Engineer: The target is the C-terminal domain-containing protein of the chromosomal replication initiator DnaA, from Aquimarina, possibly just one domain of it: MEKIAGKEYSDLQQSIDKLIGKFGMQKAINIIRQLSGTIKVRKNKTQRLKLITVFVISEAFKIFEVEHKEVNGKITKEYKEARMASYHLINQYTRLSYNEIGKYFDQGKFGAYYHIKNCKEILSIPQFNKPFVGRYETLEENLIQFIAQIN

The starting binder is a nanobody: QVQLVESGGGLVQAGGSLRLSCAASGRTSDIYEIGWFRQAPGKEREIVGAILWRSGNTYYADSVRGRVTISRDYAQNTVYLQMNSLKPEDTAVYYCAADTDSGYGSPDDGLEFDYWGQGTQVTVSS

Predicted complex (target, then binder):
Amino acid sequence: MEKIAGKEYSDLQQSIDKLIGKFGMQKAINIIRQLSGTIKVRKNKTQRLKLITVFVISEAFKIFEVEHKEVNGKITKEYKEARMASYHLINQYTRLSYNEIGKYFDQGKFGAYYHIKNCKEILSIPQFNKPFVGRYETLEENLIQFIAQIN
Amino acid sequence: QVQLVESGGGLVQAGGSLRLSCAASGRTSDIYEIGWFRQAPGKEREIVGAILWRSGNTYYADSVRGRVTISRDYAQNTVYLQMNSLKPEDTAVYYCAADTDSGYGSPDDGLEFDYWGQGTQVTVSS
């Protein structure tokens, strides 16, 4: 259960309760889903999605301290983790297809699927890889702030 | 339209090697990625690996990494799956599939590929 400041959470819950009371539970859910699905950049949608995507990748490379993609012909751990976190966050915060996301990493649909699946697995057992989870959460916080600024 | 035909399957002893082929025909210029999948009896279909059609960049599932190699002959519109050190667990029907870069799917269109071959049986005896 997520904790929020008491007054703001109470105001939100009251608003949801009013929707439920007026329209019933199922219609209220449908209304919320429609609003959530339409909260998007109204102009330059493609540019906005590209801006978000480039921000995630650039910020991930900073947070995961990626100095090199390869050392001795092998992809570095830092690059692998930054890429995996980027795939997952871009997938969550945009509606780009797996192919579109994969193009940023010279990969296709399978690459995107695999990295997103692996990221979800690590996040489901955070105690196993606390350093990754910590960096991922920092990246996500910075992304949320960035999205708010470009609205 | 893209048509895919797998070949090269058969019976092989454990420890052996086998090379599968996936011949593509039709509008092959539309192909973005070719993937190899397999499905053992009673199991879900699983990814083996994939290759980007034009760049040749490859990707492999962890379960087969180090034992398989995907390559292409762009001039013949053919993709190969070289499998080495075969185990009885590799017994399955193997499929190739092609994806065209539509870019119009949702985040939930996942592993859906546009075109599939009919499959070729690989049986690894102990």
């Amino acid at each position: 259960m997520e904790k929020i400041a008491g007054k703001e959470y109470s105001d939100l819950q009251q608003s949801i309760d009013k929707l439920i009371g007026k329209f019933g539970m199922q219609k209220a859910i449908n209304i919320i889903r429609q609003l959530s699905g339409t909260i998007k950049v109204r102009k330059n949608k493609t540019q906005r999605l590209k801006l978000i995507t480039v921000f995630v990748i650039s910020e991930a490379f900073k947070i995961f301290e990626v100095e090199h993609k390869e050392v001795n012909g092998k992809i570095t751990k830092e690059y692998k983790e930054a890429r995996m976190a980027s795939y997952h966050l871009i997938n969550q915060y945009t509606r780009l297809s797996y192919n579109e996301i994969g193009k940023y990493f010279d990969q296709g649909k399978f690459g995107a699927y695999y990295h997103i699946k692996n990221c979800k697995e690590i996040l489901s057992i955070p105690q196993f890889n606390k350093p990754f989870v910590g960096r991922y959460e920092t990246l996500e916080e910075n992304l949320i702030q960035f999205i708010a600024q470009i609205n | 339209q893209v048509q895919l035909v797998e070949s090269g399957g058969g019976l092989v002893q454990a420890g052996g090697s086998l090379r599968l082929s996936c011949a593509a025909s039709g509008r092959t210029s539309d192909i973005y990625e070719i993937g190899w999948f397999r499905q053992a009896p009673g199991k879900e279909r699983e990814i083996v690996g994939a290759i980007l059609w034009r760049s040749g960049n490859t990707y492999y599932a962890d379960s087969v990494r180090g034992r398989v190699t995907i390559s292409r002959d762009y001039a013949q519109n053919t993709v190969y799956l070289q499998m080495n050190s075969l185990k009885p667990e590799d017994t399955a029907v193997y499929y190739c599939a092609a994806d065209t870069d539509s870019g119009y799917g949702s985040p939930d269109d996942g592993l859906e590929f546009d075109y599939w071959g009919q499959g070729t049986q690989v049986t690894v005896s102990s």

Numbering is sequential along each chain. How does it sit?

Analyst: Every structure and outcome here is computed, with nothing measured. Binder F37, I47, A50, L111 and F113 surround target F110. Binder D99 and D101 form salt bridges with target K109 and K103, respectively, while CDR2 lies along target D106 through H115.

Engineer: The first trial changes CDR3: G to A at position 103, G to Q at 105 and P to I at 107. Both glycines graze target S97, and the proline rests on target R95. Hypothetically, would binding be worse or better?

Analyst: Neither, by prediction, so the parent sequence stays. Binder A103 and I107 make no lasting contact, and Q105 still grazes target S97. The proline contact seems dispensable.

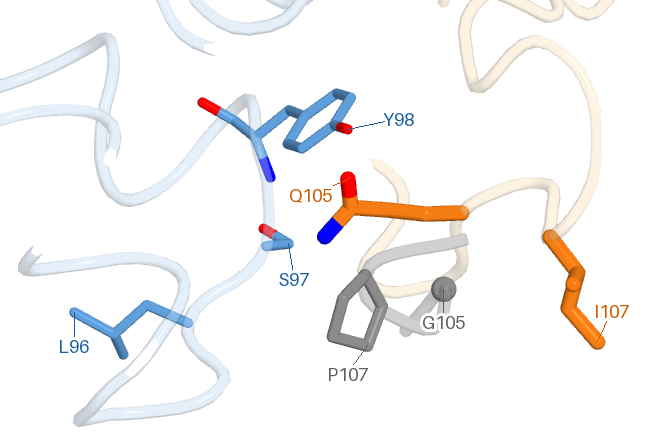
Binder P to I at 107 and G to Q at 105 near target S97 and Y98, with old side chains gray, new ones orange and target residues blue. In every panel, a dashed line is a polar contact in that particular model; the description keeps to bonds found in a majority of the models.

Engineer: Take L to F at position 52, Y to F at 59 and D to N at 99. The leucine touches target D106 and Q107, the tyrosine target G111, Y114 and H115, and the aspartate target N99 and K109. Would binding get stronger?

Analyst: No, it is predicted to weaken greatly, with no reliable pose. Losing the salt bridge may contribute, but the substitutions cannot be separated.

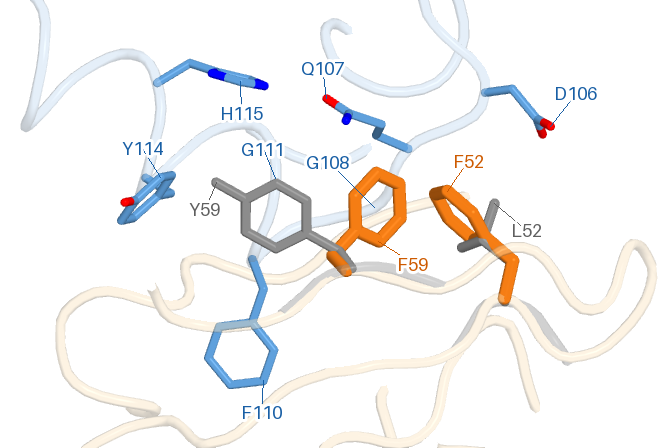
Binder Y to F at 59 and L to F at 52 near target Q107 and Y114.

Engineer: Binder E33 hydrogen-bonds to the target K109 backbone, N57 bonds to target D106, and Y59 touches target Y114. Does changing E to L at position 33, N to K at 57 and Y to S at 59 hurt?

Analyst: Yes, predicted binding suffers badly, and no convincing pose emerges. Removing hydrogen-bonding groups and a packing ring together may be too much.

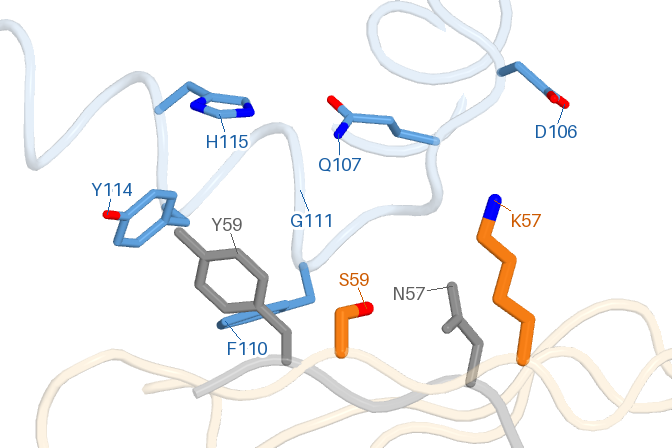
Binder Y to S at 59 and N to K at 57 near target D106 and Y114.

Engineer: Is a variant with Y to N at position 59 and D to K at 99 worse than the parent sequence? The old residues meet target Y114 and K109, respectively.

Analyst: Yes, far worse in prediction, with no dependable placement. Lysine probably repels target K109, though the lost ring could matter too.

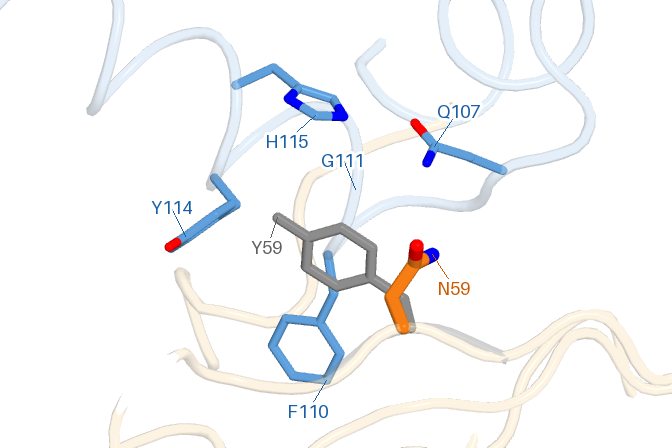
Binder Y to N at 59 near target G111 and Y114.

Engineer: Is L to V at position 52, where CDR2 touches target D106 and Q107, likely to be harmful?

Analyst: No, it is predicted to help, and this becomes the parent sequence. Valine keeps only target Q107. Binder Y32 and E33 gain contacts with target G108, while some others disappear, including binder Y59 with target Y114. The shorter side chain may let the target loop settle closer.

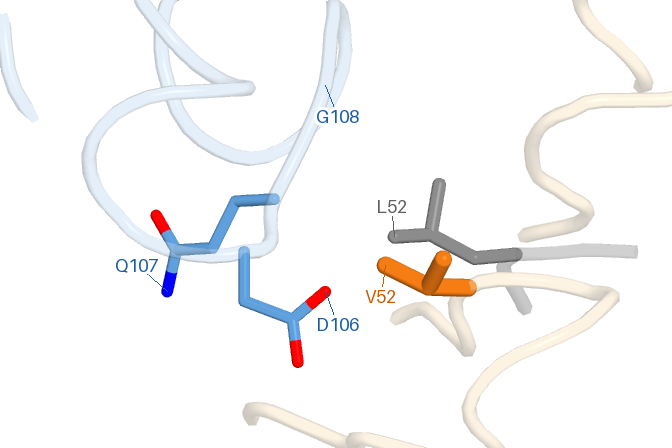
Binder L to V at 52 near target D106, Q107 and G108.

Engineer: Binder S55 hydrogen-bonds to target D106, and G105 now brushes target E100. Would ordering S to R at position 55 and G to E at 105 give me a better binder?

Analyst: No, a worse one is predicted. Arginine forms a salt bridge with target D106 and glutamate meets target S97, but binder N57 loses its packing against target D106. Arginine may crowd its neighbour.

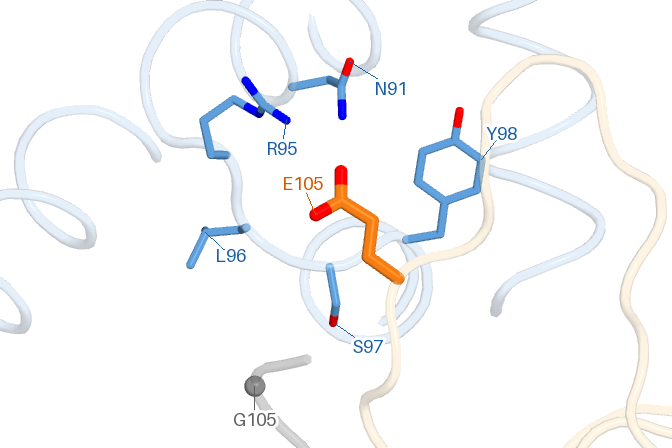
Binder G to E at 105 near target S97 and Y98.

Engineer: Binder L111 lies against target Y113, and the binder E112 backbone bonds to target K109. Would L to F at position 111 and E to G at 112 make binding worse or better?

Analyst: Much worse, as modelled. The pose shifts, phenylalanine meets target F110 instead, and both positions make backbone bonds to target K109. The ring may fit poorly, or glycine may loosen CDR3.

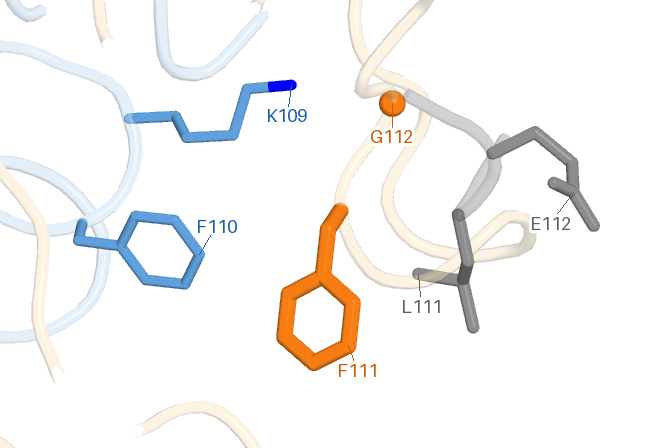
Binder L to F at 111 and E to G at 112 near target K109 and F110.

Engineer: If the binder carried D to N at position 108, a CDR3 site without lasting target contact, would binding strengthen?

Analyst: No, predicted binding stays about the same, and the substitution is not kept. Asparagine also finds no partner, suggesting this charge matters little.

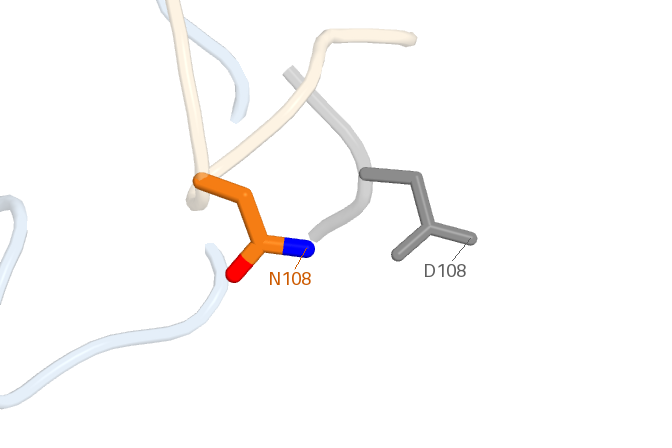
Binder D to N at 108, with no target residue close enough to draw.

Engineer: Does G to L at position 110 hurt? That CDR3 glycine only skims target K109.

Analyst: Yes, it hurts predicted binding. Leucine reaches target Y98, K109, F110 and Y113, but the pose moves and binder E33 loses bonds to the target backbone. Bulk here may displace the binder despite adding contacts.

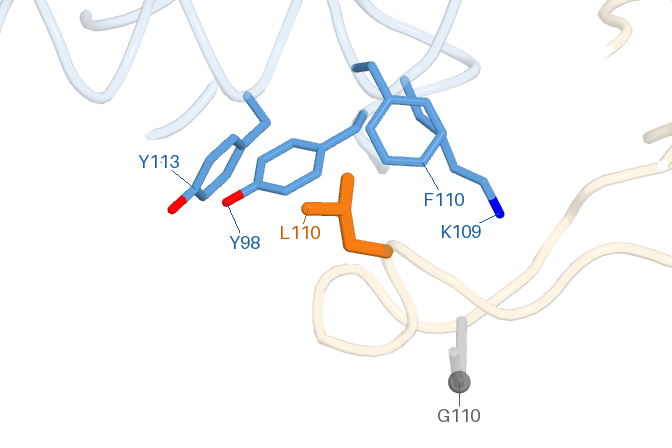
Binder G to L at 110 near target Y98, K109, F110 and Y113.

Engineer: Binder N57 bonds to the target D106 backbone, G103 has no stable partner, and G110 skims target K109. Is N to T at position 57, with G to S at 103 and G to P at 110, worse than the parent sequence?

Analyst: Yes, it is predicted to be worse. In a shifted pose, proline meets target Y113, serine grazes target N99, and threonine only brushes target D106. The missing hydrogen bond or a stiffer CDR3 could be responsible.

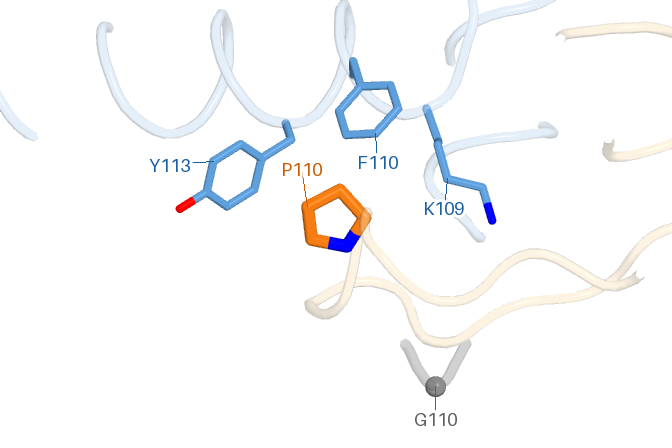
Binder G to P at 110 near target K109, F110 and Y113.

Engineer: Consider G to N at position 35, Y to G at 59 and L to D at 111. The glycine grazes target F110, the tyrosine covers target Q107, F110 and G111, and the leucine touches target Y113. Is that likely to be harmful?

Analyst: Yes, severe harm is predicted, with no credible pose. Stripping nonpolar cover from the target's rings and adding charge beside them is a plausible cause.

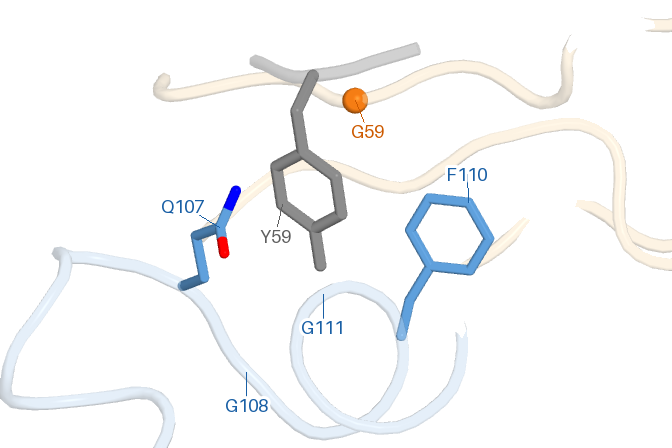
Binder Y to G at 59 near target Q107, F110 and G111.

Engineer: Binder I34 and D109 lightly touch target F110 and Y98, respectively, while D101 pairs with target K103. Would ordering I to L at position 34, D to W at 101 and D to Y at 109 give me a better binder?

Analyst: No, a far worse one is expected, and its placement is uncertain. Tryptophan cannot keep the salt bridge, which may be part of the cost.

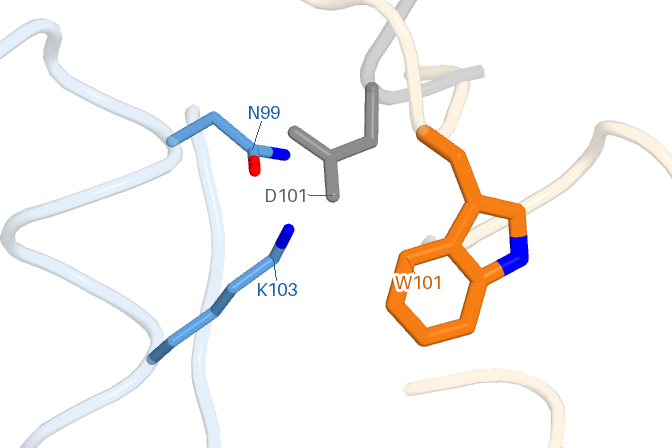
Binder D to W at 101 near target N99 and K103.

Engineer: At those same aspartates, facing target K103 and Y98, would D to T at position 101 and D to S at 109 make binding worse or better?

Analyst: Worse, by prediction. Threonine hardly reaches target K103, and serine has no lasting contact. Neither adds much bulk, so the lost salt bridge is the likelier explanation.

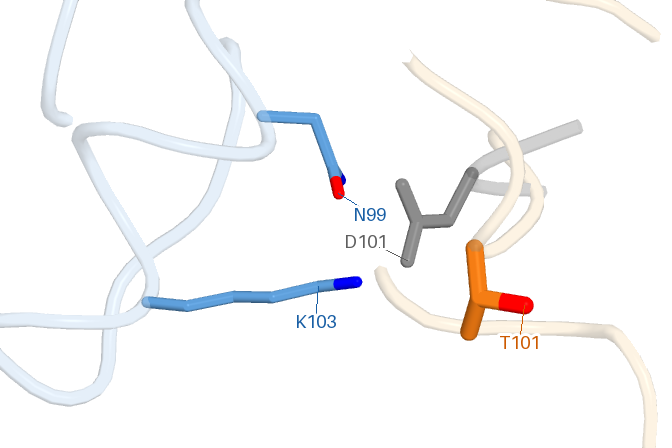
Binder D to T at 101 near target N99 and K103.

Engineer: Binder S106 brushes target R95 and S97, and G110 skims target K109. With S to Y at position 106 and G to P at 110, would binding get stronger?

Analyst: No, predicted binding weakens sharply, leaving no trustworthy pose. This fits a preference for glycine at binder position 110, although tyrosine may contribute.

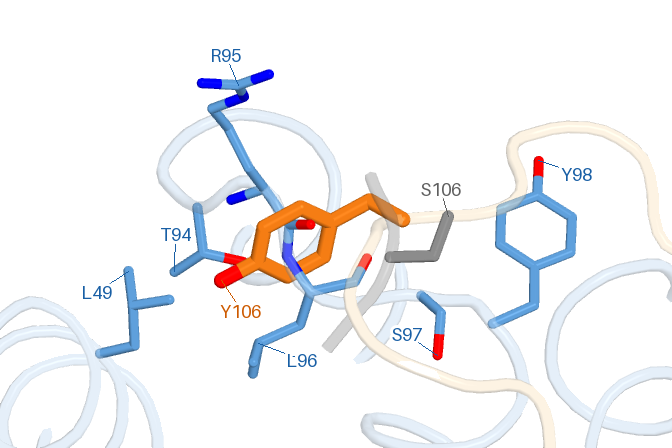
Binder S to Y at 106 near target R95 and S97.

Engineer: Does Y to W at position 59 with P to S at 107 hurt? The tyrosine touches target Q107 and F110 and bonds to the target G111 backbone. The proline rests on target R95.

Analyst: No, it helps predicted binding, and both substitutions enter the parent sequence. Tryptophan covers target F110, G111 and Y114, serine grazes target R95, and binder L111 gains target F110. Better nonpolar packing may explain it. The pose shifts and binder E33 loses backbone contacts here too, so that loss alone cannot explain earlier setbacks.

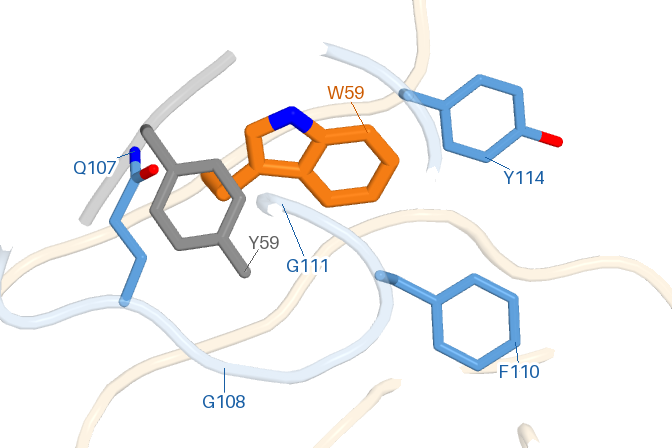
Binder Y to W at 59 near target F110, G111 and Y114.

Engineer: Binder N57 bonds to the target D106 backbone, G105 is now free, and D109 lies against target Y98. Is N to H at position 57, with G to I at 105 and D to K at 109, worse than the parent sequence?

Analyst: Yes, worse as modelled. Histidine bonds to target D106, isoleucine meets target R95, and CDR3 gains backbone bonds. However, the new lysine sits near target K109, and repulsion may outweigh those gains.

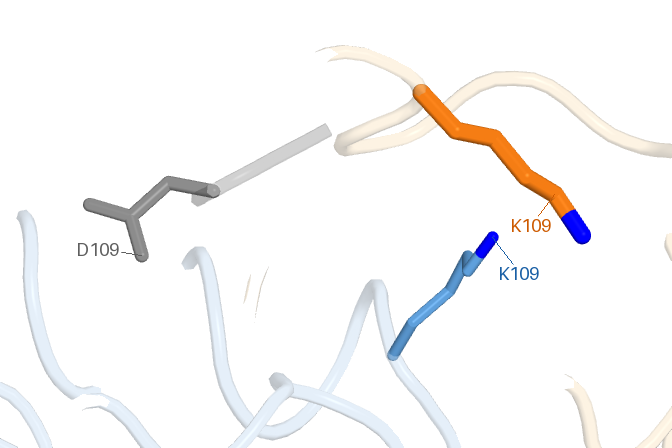
Binder D to K at 109 near target K109.

Engineer: Binder S55 bonds to target D106, W59 covers target F110, G111 and Y114, and G105 lacks a partner. Is S to N at position 55, with W to V at 59 and G to N at 105, likely to be harmful?

Analyst: No, a benefit is predicted, and all three are carried forward. In a shifted pose, binder N55 bonds to the target D106 backbone, V59 keeps tryptophan's partners, and N105 lies against target S97 and Y98. Binder A50 meets target F110 as binder F37 leaves it, and binder D62 bonds to target Y114. No substitution earns sole credit, but position 59 apparently needs no ring.

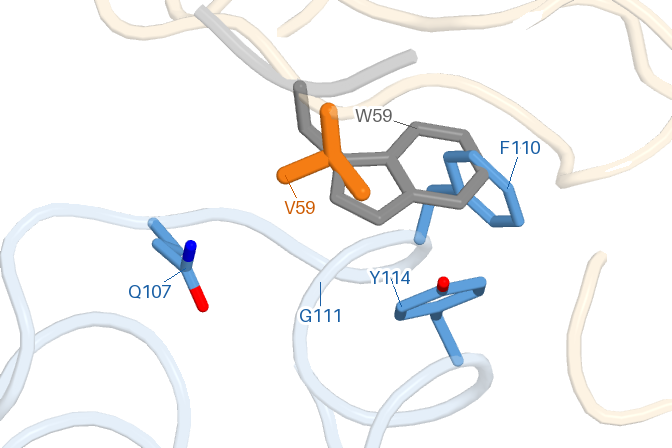
Binder W to V at 59 near target F110, G111 and Y114.

Engineer: Would ordering S to A at position 102, where CDR3 grazes target N99, give me a better binder?

Analyst: No, an equivalent one is predicted, so the parent sequence stays. Alanine makes no stable contact, while binder D99 gains packing against target K109. The hydroxyl seems unimportant.

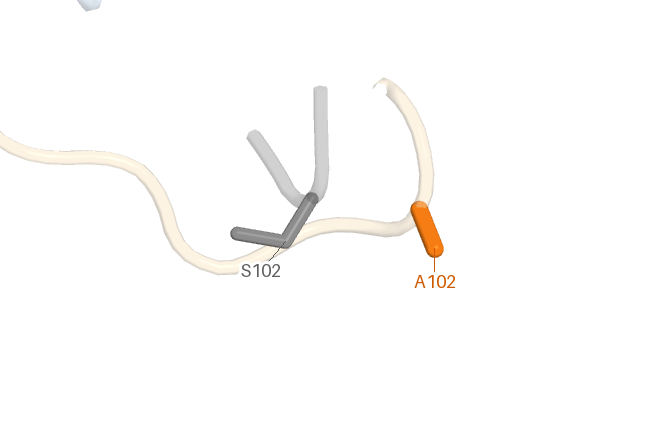
Binder S to A at 102, with no target residue close enough to draw.

Engineer: Which design comes out best?

Analyst: It carries L to V at position 52, S to N at 55, Y to V at 59, G to N at 105 and P to S at 107, and is predicted to bind far better than the start, with a confident interface: QVQLVESGGGLVQAGGSLRLSCAASGRTSDIYEIGWFRQAPGKEREIVGAIVWRNGNTVYADSVRGRVTISRDYAQNTVYLQMNSLKPEDTAVYYCAADTDSGYNSSDDGLEFDYWGQGTQVTVSS

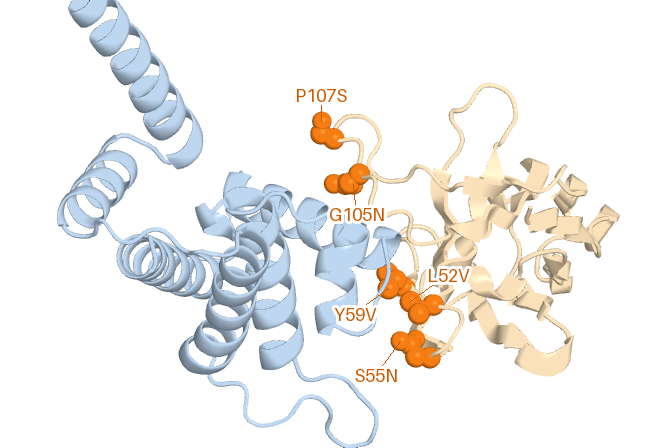
The whole final complex, with the target pale blue, the binder pale orange and side chains that differ from the start as orange spheres.

Engineer: What does this target want from a binder?

Analyst: The predictions favor nonpolar cover for target F110, Y113 and Y114, supplied by binder I47, A50, V59 and L111. They favor acids at binder positions 99 and 101, opposite target K109 and K103. Binder E33, N55 and N57 supply hydrogen bonds to the target backbone, and valine suits binder position 52 better than leucine, the only gain traced to a single substitution.

They disfavor replacing binder G110, placing positive charge near target K109, and putting glycine or small polar residues at binder position 59, or aspartate or phenylalanine at 111. Most of those warnings come from combined substitutions, so they remain inferences. Extra contacts alone do not ensure better predicted binding.